The target is heme oxygenase from Bacteroidota.

Target sequence: MVLEKVRLATAENHQYLEAQLLPYLEHIDTKDQYGTLLNAFYGYIHPVQELIHSNIDTTVVPDIQKRRNAALILGDLDSLGLPLSNERSTSLPAISDHASAMGALYVLEGSTLGGKIISKKIADRLNITEGLLFFRGYGSETGPMWKDFTQYLEHPANQEHAEKLAYTASETFRLFGTWFENQLSIVKQS

Starting binder, a 91-residue minibinder: GSSESVEAALARLKIAVKEVFKLSSEKMREAREMIKSFARVKSAEGLAKFQKKVRAAKSPEEAYNILRQAYVEILENPELRALLREARRER

The two are predicted to dock like this:
Amino acid sequence: MVLEKVRLATAENHQYLEAQLLPYLEHIDTKDQYGTLLNAFYGYIHPVQELIHSNIDTTVVPDIQKRRNAALILGDLDSLGLPLSNERSTSLPAISDHASAMGALYVLEGSTLGGKIISKKIADRLNITEGLLFFRGYGSETGPMWKDFTQYLEHPANQEHAEKLAYTASETFRLFGTWFENQLSIVKQS
Amino acid sequence: GSSESVEAALARLKIAVKEVFKLSSEKMREAREMIKSFARVKSAEGLAKFQKKVRAAKSPEEAYNILRQAYVEILENPELRALLREARRER
């Protein structure tokens, strides 16, 4: 199964990303800190998303237009009166065909699975009810959306290029983690 | 149009969304957040056409996706997003 191959290939770099992200999440206490988190996500996933959309085969991923869009971060920042940073990652995974786009999309779609927990934690700590659309992601549809995505992963086109798909997913995690290490320092929190 | 203000059209859209979503308070909260942007960038006629699209949805999930896609289109348009940001900077 492609899913098993990708999960195994990405485990280390997924842990690396979480090591940068989870300590920051645990200490969010202000809207400015949440703005830093939103901007860190946008600065990486927006350019990655553009590469995915330019390369994804829509017959393999027929619901790509329904997938979570980084533009929601712009709305969340605007709703909270927070500025959009101009900083963007220039160290991006190599995405040049469907297989590499599918690997990067695996990372973006996987990041939706914790969204309910993340958004609830932030809402409670900051006492806010708006500016949470990106992290809430698919809400109650998170399970169905992930199930559909994992079925797309098993498409013959993805099975044929599973090594490239898994490699790009792993690089997407690694470069995301490197970016977060740079953007989510404790110094930036203050 | 001339027979309906933006505020009246928005109120009708809010009612349509409420009727479609019913008991889903989280979806309603999110829908209200997105609908605020529509009043800043859509005409009364545009809101009325959008209301019809929402009412034609066959499920709350379809209606929510219609709202979210429209919101994303606004955010991806720099001129429309600038209008939203200006409105929010006003006290």
């Amino acid at each position: 199964m492609v899913l098993e191959k990708v999960r195994l290939a990405t485990a280390e770099n997924h842990q690396y990303l979480e090591a940068q992200l989870l300590p920051y999440l645990e200490h969010i206490d202000t809207k400015d800190q949440y703005g830093t988190l939103l901007n860190a996500f946008y600065g990486y996933i927006h350019p990655v998303q553009e590469l995915i959309h330019s390369n994804i085969d829509t017959t393999v991923v027929p619901d790509i237009q329904k997938r979570r869009n980084a533009a929601l971060i712009l709305g969340d920042l605007d709703s909270l009166g927070l500025p959009l940073s101009n900083e963007r990652s220039t160290s991006l995974p190599a995405i040049s065909d469907h297989a590499s786009a599918m690997g990067a999309l695996y990372v973006l779609e996987g990041s939706t699975l914790g969204g309910k927990i993340i958004s609830k934690k932030i809402a409670d700590r900051l006492n806010i009810t708006e500016g949470l659309l990106f992290f809430r992601g698919y809400g109650s549809e998170t399970g169905p959306m992930w199930k559909d995505f994992t079925q797309y992963l098993e498409h013959p086109a993805n099975q044929e290029h599973a090594e490239k798909l898994a490699y790009t997913a792993s690089e997407t995690f690694r470069l995301f983690g490197t970016w977060f290490e740079n953007q989510l320092s404790i110094v930036k929190q203050s | 149009g001339s027979s309906e203000s933006v505020e009246a059209a928005l109120a009708r859209l809010k009612i349509a969304v409420k009727e479609v979503f019913k008991l889903s308070s989280e979806k309603m909260r999110e829908a209200r957040e997105m609908i605020k942007s529509f009043a800043r960038v859509k005409s009364a006629e545009g809101l009325a056409k959008f209301q019809k699209k929402v009412r034609a949805a066959k499920s709350p999930e379809e209606a929510y996706n219609i709202l979210r896609q429209a919101y994303v289109e606004i955010l991806e348009n720099p001129e429309l997003r600038a209008l939203l940001r200006e409105a929010r900077r006003e006290r």

All structures and outcomes described here are computed by a structural model and have not been verified by measurement.

The first trial makes three replacements in the binder: Glu26Asp in helix 2, and Arg81Asn and Arg88Tyr in helix 5. Glu26 grazes the target's Arg136, Arg81 rests on its Leu74 and forms a salt bridge with Asp78, and Arg88 lies against Asp78 and Ser79, hydrogen bonding to the latter. The predicted result is a large regression from the starting design, which remains the baseline. Asp26 has no steady contact, Asn81 keeps only a hydrogen bond to Asp78, and Tyr88 stays in place without the bond to Ser79. The binder's Glu30 also stops packing against Arg136. Removing positive charge near Asp78 is a plausible cause, although no replacement is tested alone.

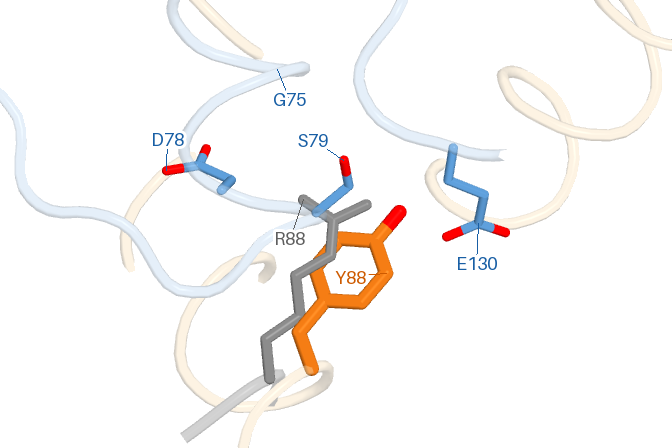
Arg88Tyr near the target's Gly75, Asp78, Ser79 and Glu130, with the old side chain in gray, the new one in orange and target residues in blue. These views use one predicted model apiece and draw its polar contacts as dashes; only those that persist from model to model count as bonds in the text.

The second trial makes Asn65Asp in helix 4, where the asparagine only brushes the target's Lys66. The replacement is likely a wash, and the baseline stands. Asp65 lies against Lys66 and forms a salt bridge with it. The charges are complementary, but a surface ion pair may recover little more than the cost of displacing water.

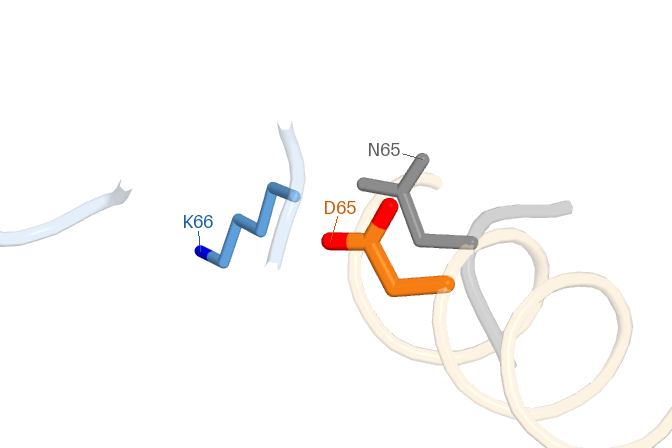
Asn65Asp beside the target's Lys66.

The third trial combines Asn65Asp with Ser5Glu in helix 1 and Glu30Asp in helix 2. Ser5 has no steady target contact, while Glu30 packs against the target's Leu133 and Arg136 and pairs with the arginine's charge. In this variant the modeled interaction is strengthened, and all three replacements enter the baseline. Asp30 keeps the glutamate's contacts, Glu5 gains none, and Asp65 now only skims Lys66. Since Asn65Asp alone is neutral, the gain probably involves the other replacements or the combination, but the contacts do not explain it.

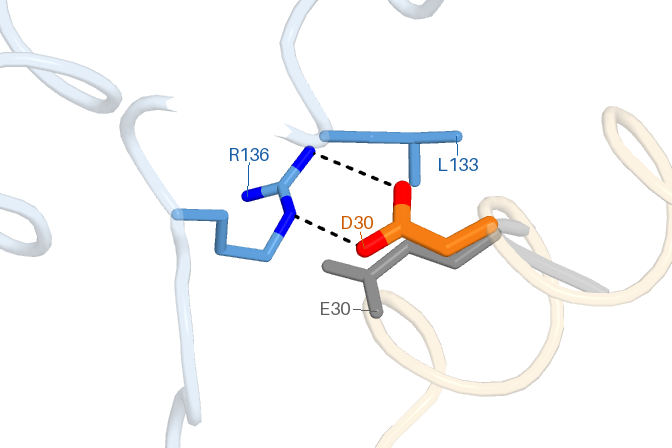
Glu30Asp with the target's Leu133 and Arg136.

The fourth trial makes Arg68Lys in helix 4, where the arginine rests against the target's Leu72. Modeling suggests that the binder retains its affinity, and Arg68 stays. Lys68 makes only glancing contact with Leu72, Gly137 and Tyr138. The looser fit has no evident cost, so the arginine's packing probably contributes little.

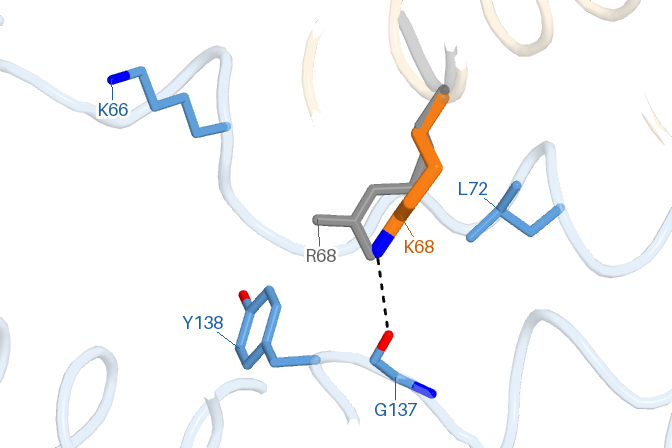
Arg68Lys among the target's Lys66, Leu72, Gly137 and Tyr138.

The fifth trial makes Lys27Ala in helix 2, where the lysine lightly touches the target's loop residues Tyr138, Ser140 and Glu141. With this replacement, predicted binding stays put, and the baseline is unchanged. Ala27 has no steady contact, and the binder's Leu75 loses its contact with the target's Leu74. The lysine appears to add little at this edge of the interface.

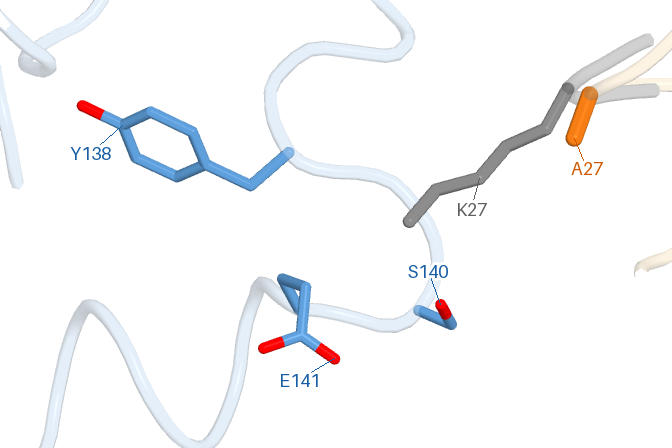
Lys27Ala near the target's Tyr138, Ser140 and Glu141.

The sixth trial makes Glu26Ser. In the current baseline, Glu26 lies against the target's Arg136 and forms a salt bridge with it. The variant's computed affinity matches that of the baseline, so Glu26 is kept. Ser26 holds the contact without the charge pairing. That bridge may be dispensable because the binder's Asp30 already pairs with the same arginine.

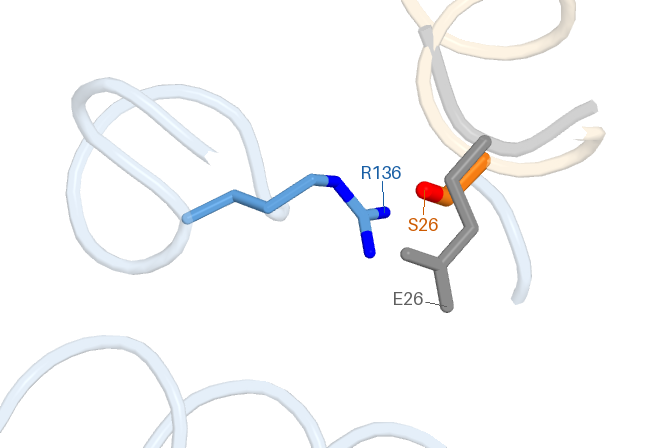
Glu26Ser beside the target's Arg136.

The seventh trial makes Leu13Phe in helix 1, Phe50His in helix 3 and Glu61Asp in helix 4. Leu13 and Phe50 have no steady target contact, and Glu61 sits against the target's Glu141 despite their like charges. The prediction is a large regression, and none of the replacements is carried forward. Asp61 remains against Glu141, and Phe13 and His50 stay off the interface, so the contacts offer no explanation. A bulkier residue at 13 or a more polar one at 50 may disturb the packing of the binder's own helices.

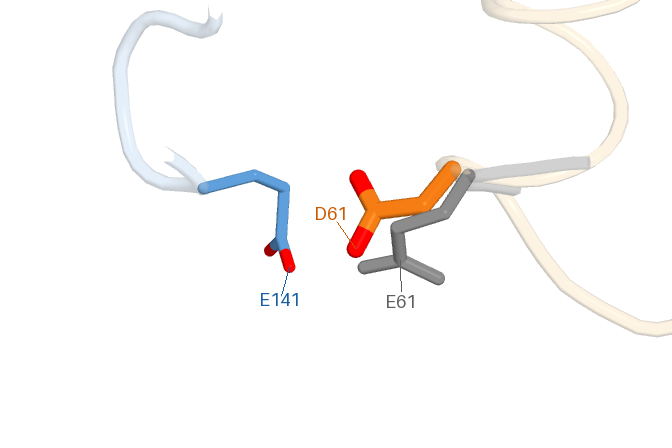
Glu61Asp beside the target's Glu141.

The eighth trial makes Ser37Gly in the loop after helix 2, at a position with no steady target contact. The replacement is likely an improvement, and it joins the baseline. Gly37 does not engage the target either, but the binder's Arg88 gives up its packing against the target's Asp78 and gains a hydrogen bond to the backbone of Gly75. Glycine permits backbone angles that serine disfavors, which may let the loop and nearby helices settle more comfortably.

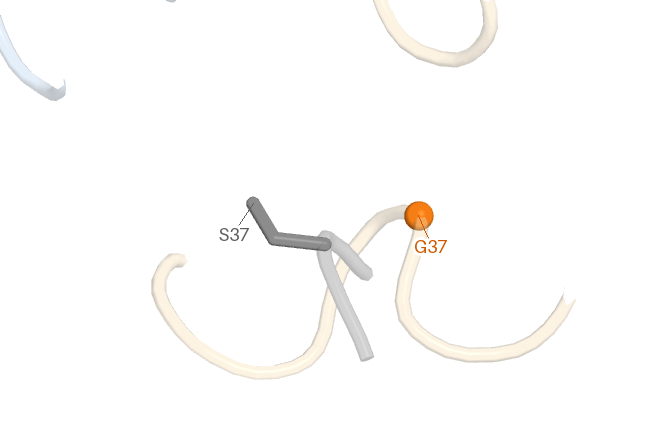
Ser37Gly, with no target residue close enough to be drawn.

The ninth trial makes Asp65Trp and Leu75Gln in helix 4 and Arg88His in helix 5. Asp65 grazes the target's Lys66, Leu75 covers its Ala71 and Gly75, and Arg88 hydrogen bonds to Ser79 and the Gly75 backbone. The modeled interaction is weakened, and the baseline is retained. Trp65 leans on Lys66, Gln75 keeps only Ala71, and His88 moves to Asp78, bonding to its backbone. The binder's Tyr71 now reaches Gly75 and its Arg68 bonds to the Gly137 backbone, but Glu26 and Met34 lose their packing against the target's Arg136 and Leu133, respectively. A polar glutamine on a nonpolar patch and the loss of the arginine's hydrogen bonds could both contribute.

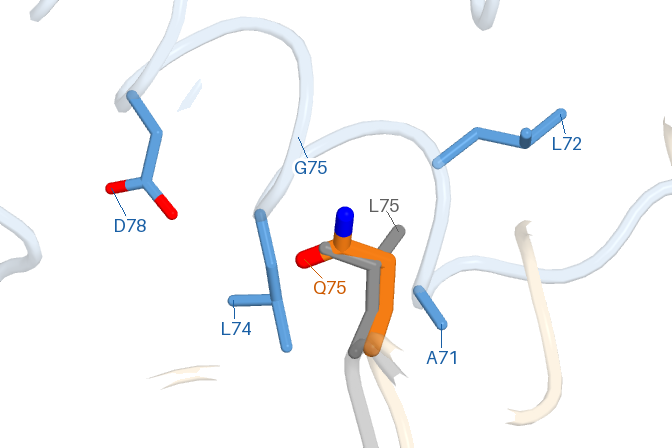
Leu75Gln facing the target's Ala71, Leu72, Leu74, Gly75 and Asp78.

The tenth trial makes Asp30Trp and Glu33Phe in helix 2 and Tyr71Leu in helix 4. All three original residues contact the target's Leu133. Asp30 also pairs with Arg136, and Tyr71 rests on Leu72. Glu33 lies against Glu130, near Asp76, and hydrogen bonds to Ser79 and the Gly131 backbone. Modeling suggests a large loss of affinity, and the baseline stands. Trp30 keeps only Leu133, Phe33 has no steady contact, and Leu71 scarcely reaches either leucine. The binder's Met34 leaves Leu133, and the target's Glu130 pairs with the binder's Arg88 instead of Lys36. The loss probably reflects both missing polar bonds and poorer coverage of Leu133, though the share of each replacement is unknown.

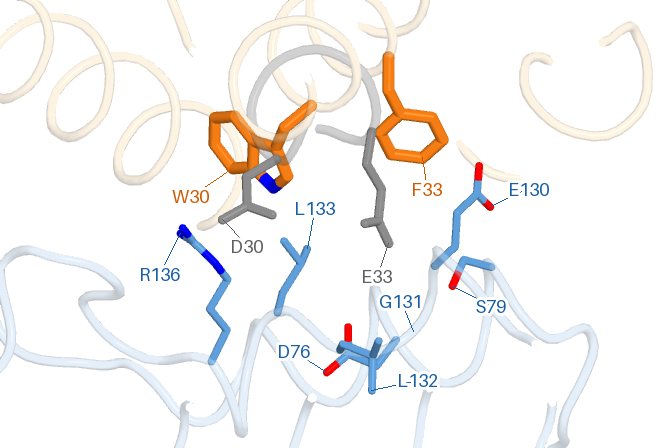
Glu33Phe and Asp30Trp near the target's Ser79, Glu130, Gly131, Leu133 and Arg136.

The eleventh trial makes Glu33Trp alone, replacing the glutamate that touches the target's Glu130 and Leu133 and bonds to Ser79 and Gly131. Predicted binding goes down, and Glu33 stays. Trp33 lies against Ser79 and Glu130 but loses both hydrogen bonds and the Leu133 contact. The salt bridge from the binder's Lys36 to Glu130 disappears, as does the bond from Arg88 to the Gly75 backbone. The glutamate's hydrogen bonds and fit appear to outweigh any repulsion from the target's Asp76 and Glu130, consistent with the failure of phenylalanine to hold a contact here.

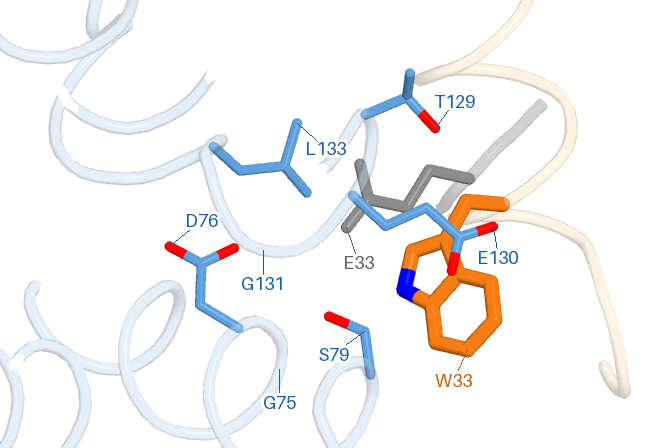
Glu33Trp among the target's Asp76, Ser79, Glu130, Gly131 and Leu133.

The twelfth trial makes Lys27Tyr. In the current baseline, Lys27 forms a salt bridge with the target's Glu141. Computed affinity increases, and Tyr27 is carried forward. The tyrosine gives up the bridge and only brushes Ser140 and Glu141, so its contacts do not readily account for the gain. Because alanine here is neutral, the benefit probably comes from the tyrosine itself rather than from removing the lysine, perhaps through loose coverage of the target's loop.

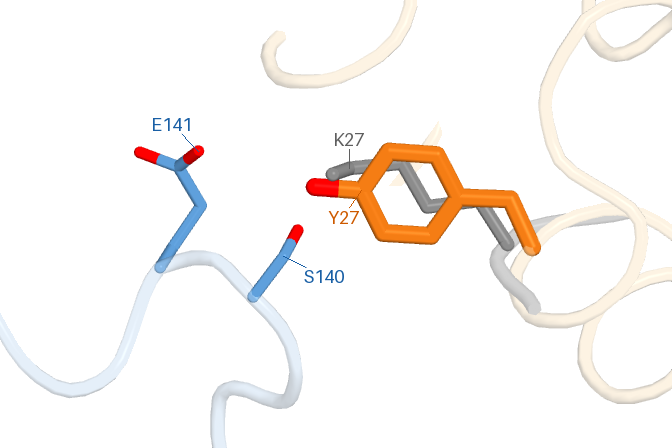
Lys27Tyr near the target's Ser140 and Glu141.

The thirteenth trial makes Tyr27Val, replacing the ring that skims the target's Ser140 and Glu141. The predicted result is a regression from the baseline, which keeps Tyr27. Valine, like alanine, has no steady target contact. Its short, branched side chain probably cannot reach the loop, and it is also generally less suited to a helix.

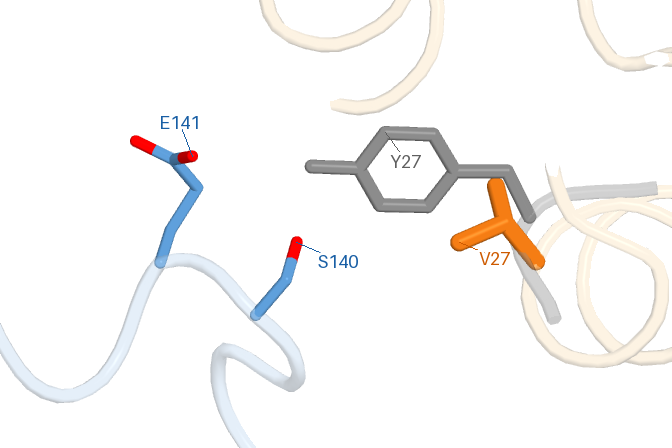
Tyr27Val near the target's Ser140 and Glu141.

The fourteenth trial makes Tyr64Ser, Tyr71Gln and Val72Leu, all in helix 4. Tyr64 grazes the target's Leu133, Tyr71 spans its Leu72 and Leu133, and Val72 sits against Asn69 and Leu72. The combination is likely a major setback and is discarded. The model cannot place this binder on the target with confidence, so no new contacts can be assigned. Losing aromatic surface over the target's leucines is a plausible cause, as in the variant containing Tyr71Leu, but neither trial isolates position 71.

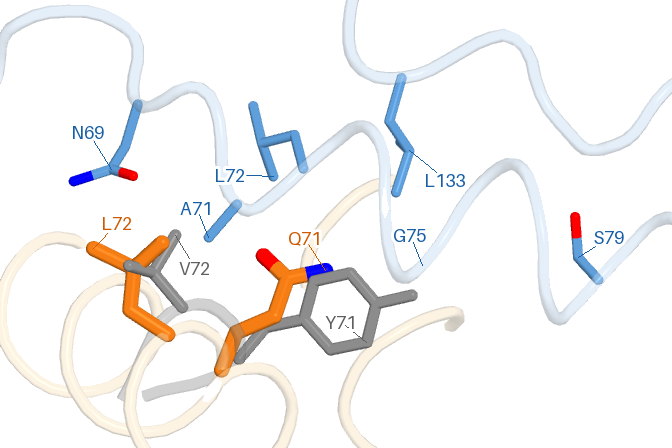
Tyr71Gln and Val72Leu near the target's Asn69, Ala71, Leu72, Gly75 and Leu133.

The fifteenth trial makes Leu75Trp, where the binder's leucine covers the target's Ala71, Leu74 and Gly75. The modeled interaction is greatly weakened, and Leu75 is retained. Trp75 shifts from Ala71 toward Asp78 while still touching Leu74 and Gly75. The binder's Arg81 loses its salt bridge to Asp78, and Arg40 forms one instead. New contacts from the binder's Tyr71 to Gly75 and from Val72 to Ala71 do not compensate. The indole is probably too large for this shallow patch and disturbs the neighboring charge pairing.

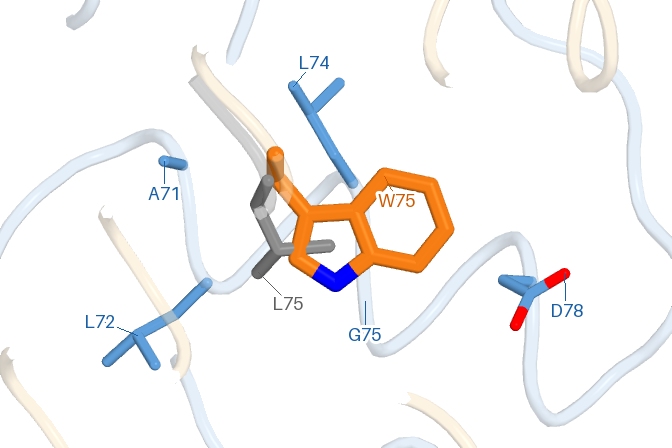
Leu75Trp facing the target's Ala71, Leu72, Leu74, Gly75 and Asp78.

The sixteenth trial makes Arg68Glu, reversing the charge of a side chain that rests on the target's Leu72. Modeling suggests that the binder retains its affinity, and the baseline is unchanged. Glu68 keeps the Leu72 contact. With arginine, lysine and glutamate performing alike, charge appears unimportant at this position.

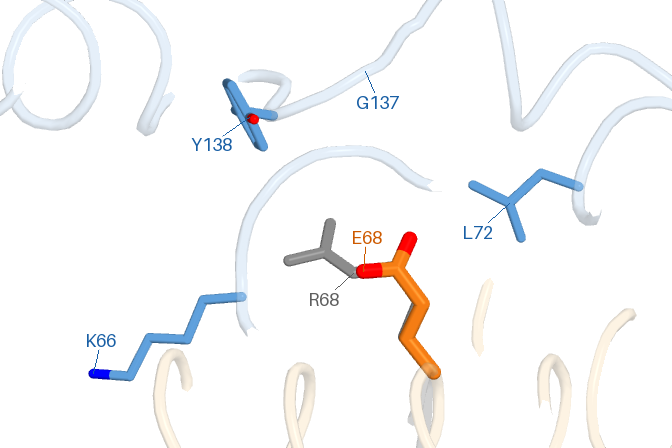
Arg68Glu among the target's Lys66, Leu72, Gly137 and Tyr138.

The best design overall is the one from the twelfth trial, carrying Ser5Glu, Lys27Tyr, Glu30Asp, Ser37Gly and Asn65Asp. It is predicted to bind far better than the starting design, and its interface is modeled with confidence.

Final binder sequence: GSSEEVEAALARLKIAVKEVFKLSSEYMRDAREMIKGFARVKSAEGLAKFQKKVRAAKSPEEAYDILRQAYVEILENPELRALLREARRER

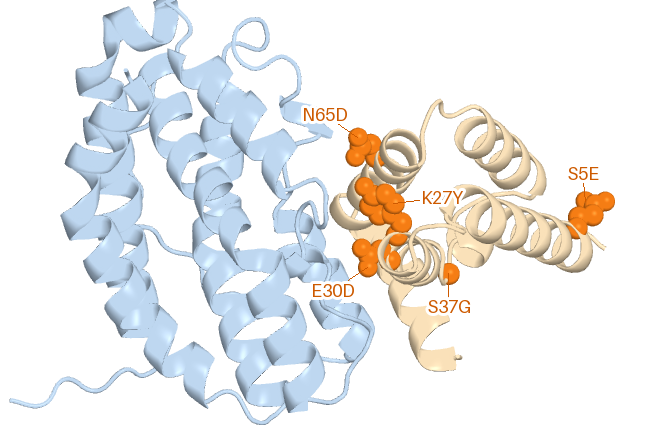
The final complex, with the target in pale blue, the binder in pale orange and the side chains that differ from the start as orange spheres.

Against this target, the predictions favor a closely fitted nonpolar center bordered by specific polar contacts. The binder's Tyr71, Val72 and Met34 cover the target's Leu72 and Leu133, while a medium-sized aliphatic residue, Leu75, suits the patch formed by Ala71, Leu74 and Gly75. Around this center, the favored designs keep an acid at binder position 30 for the target's Arg136, a hydrogen-bonding Glu33 for Ser79 and the Gly131 backbone, and Lys36 for Glu130. Arg81 and Arg85 pair with the target's Asp78, and Arg88 bonds to its Gly75 backbone. Among these binder positions, only 33 and 75 are tested singly, so the other preferences rest on combined replacements or modeled contacts.

At the margins, the predictions favor tyrosine at binder position 27 and glycine at 37. Positions 26, 65 and 68 tolerate changes of charge, and a peripheral salt bridge need not improve predicted binding. The predictions argue against tryptophan at 33 or 75 and, less directly, against removing the helix 4 tyrosines, the helix 5 arginines or the native-sized nonpolar residues at 13 and 50 that may support the binder's fold.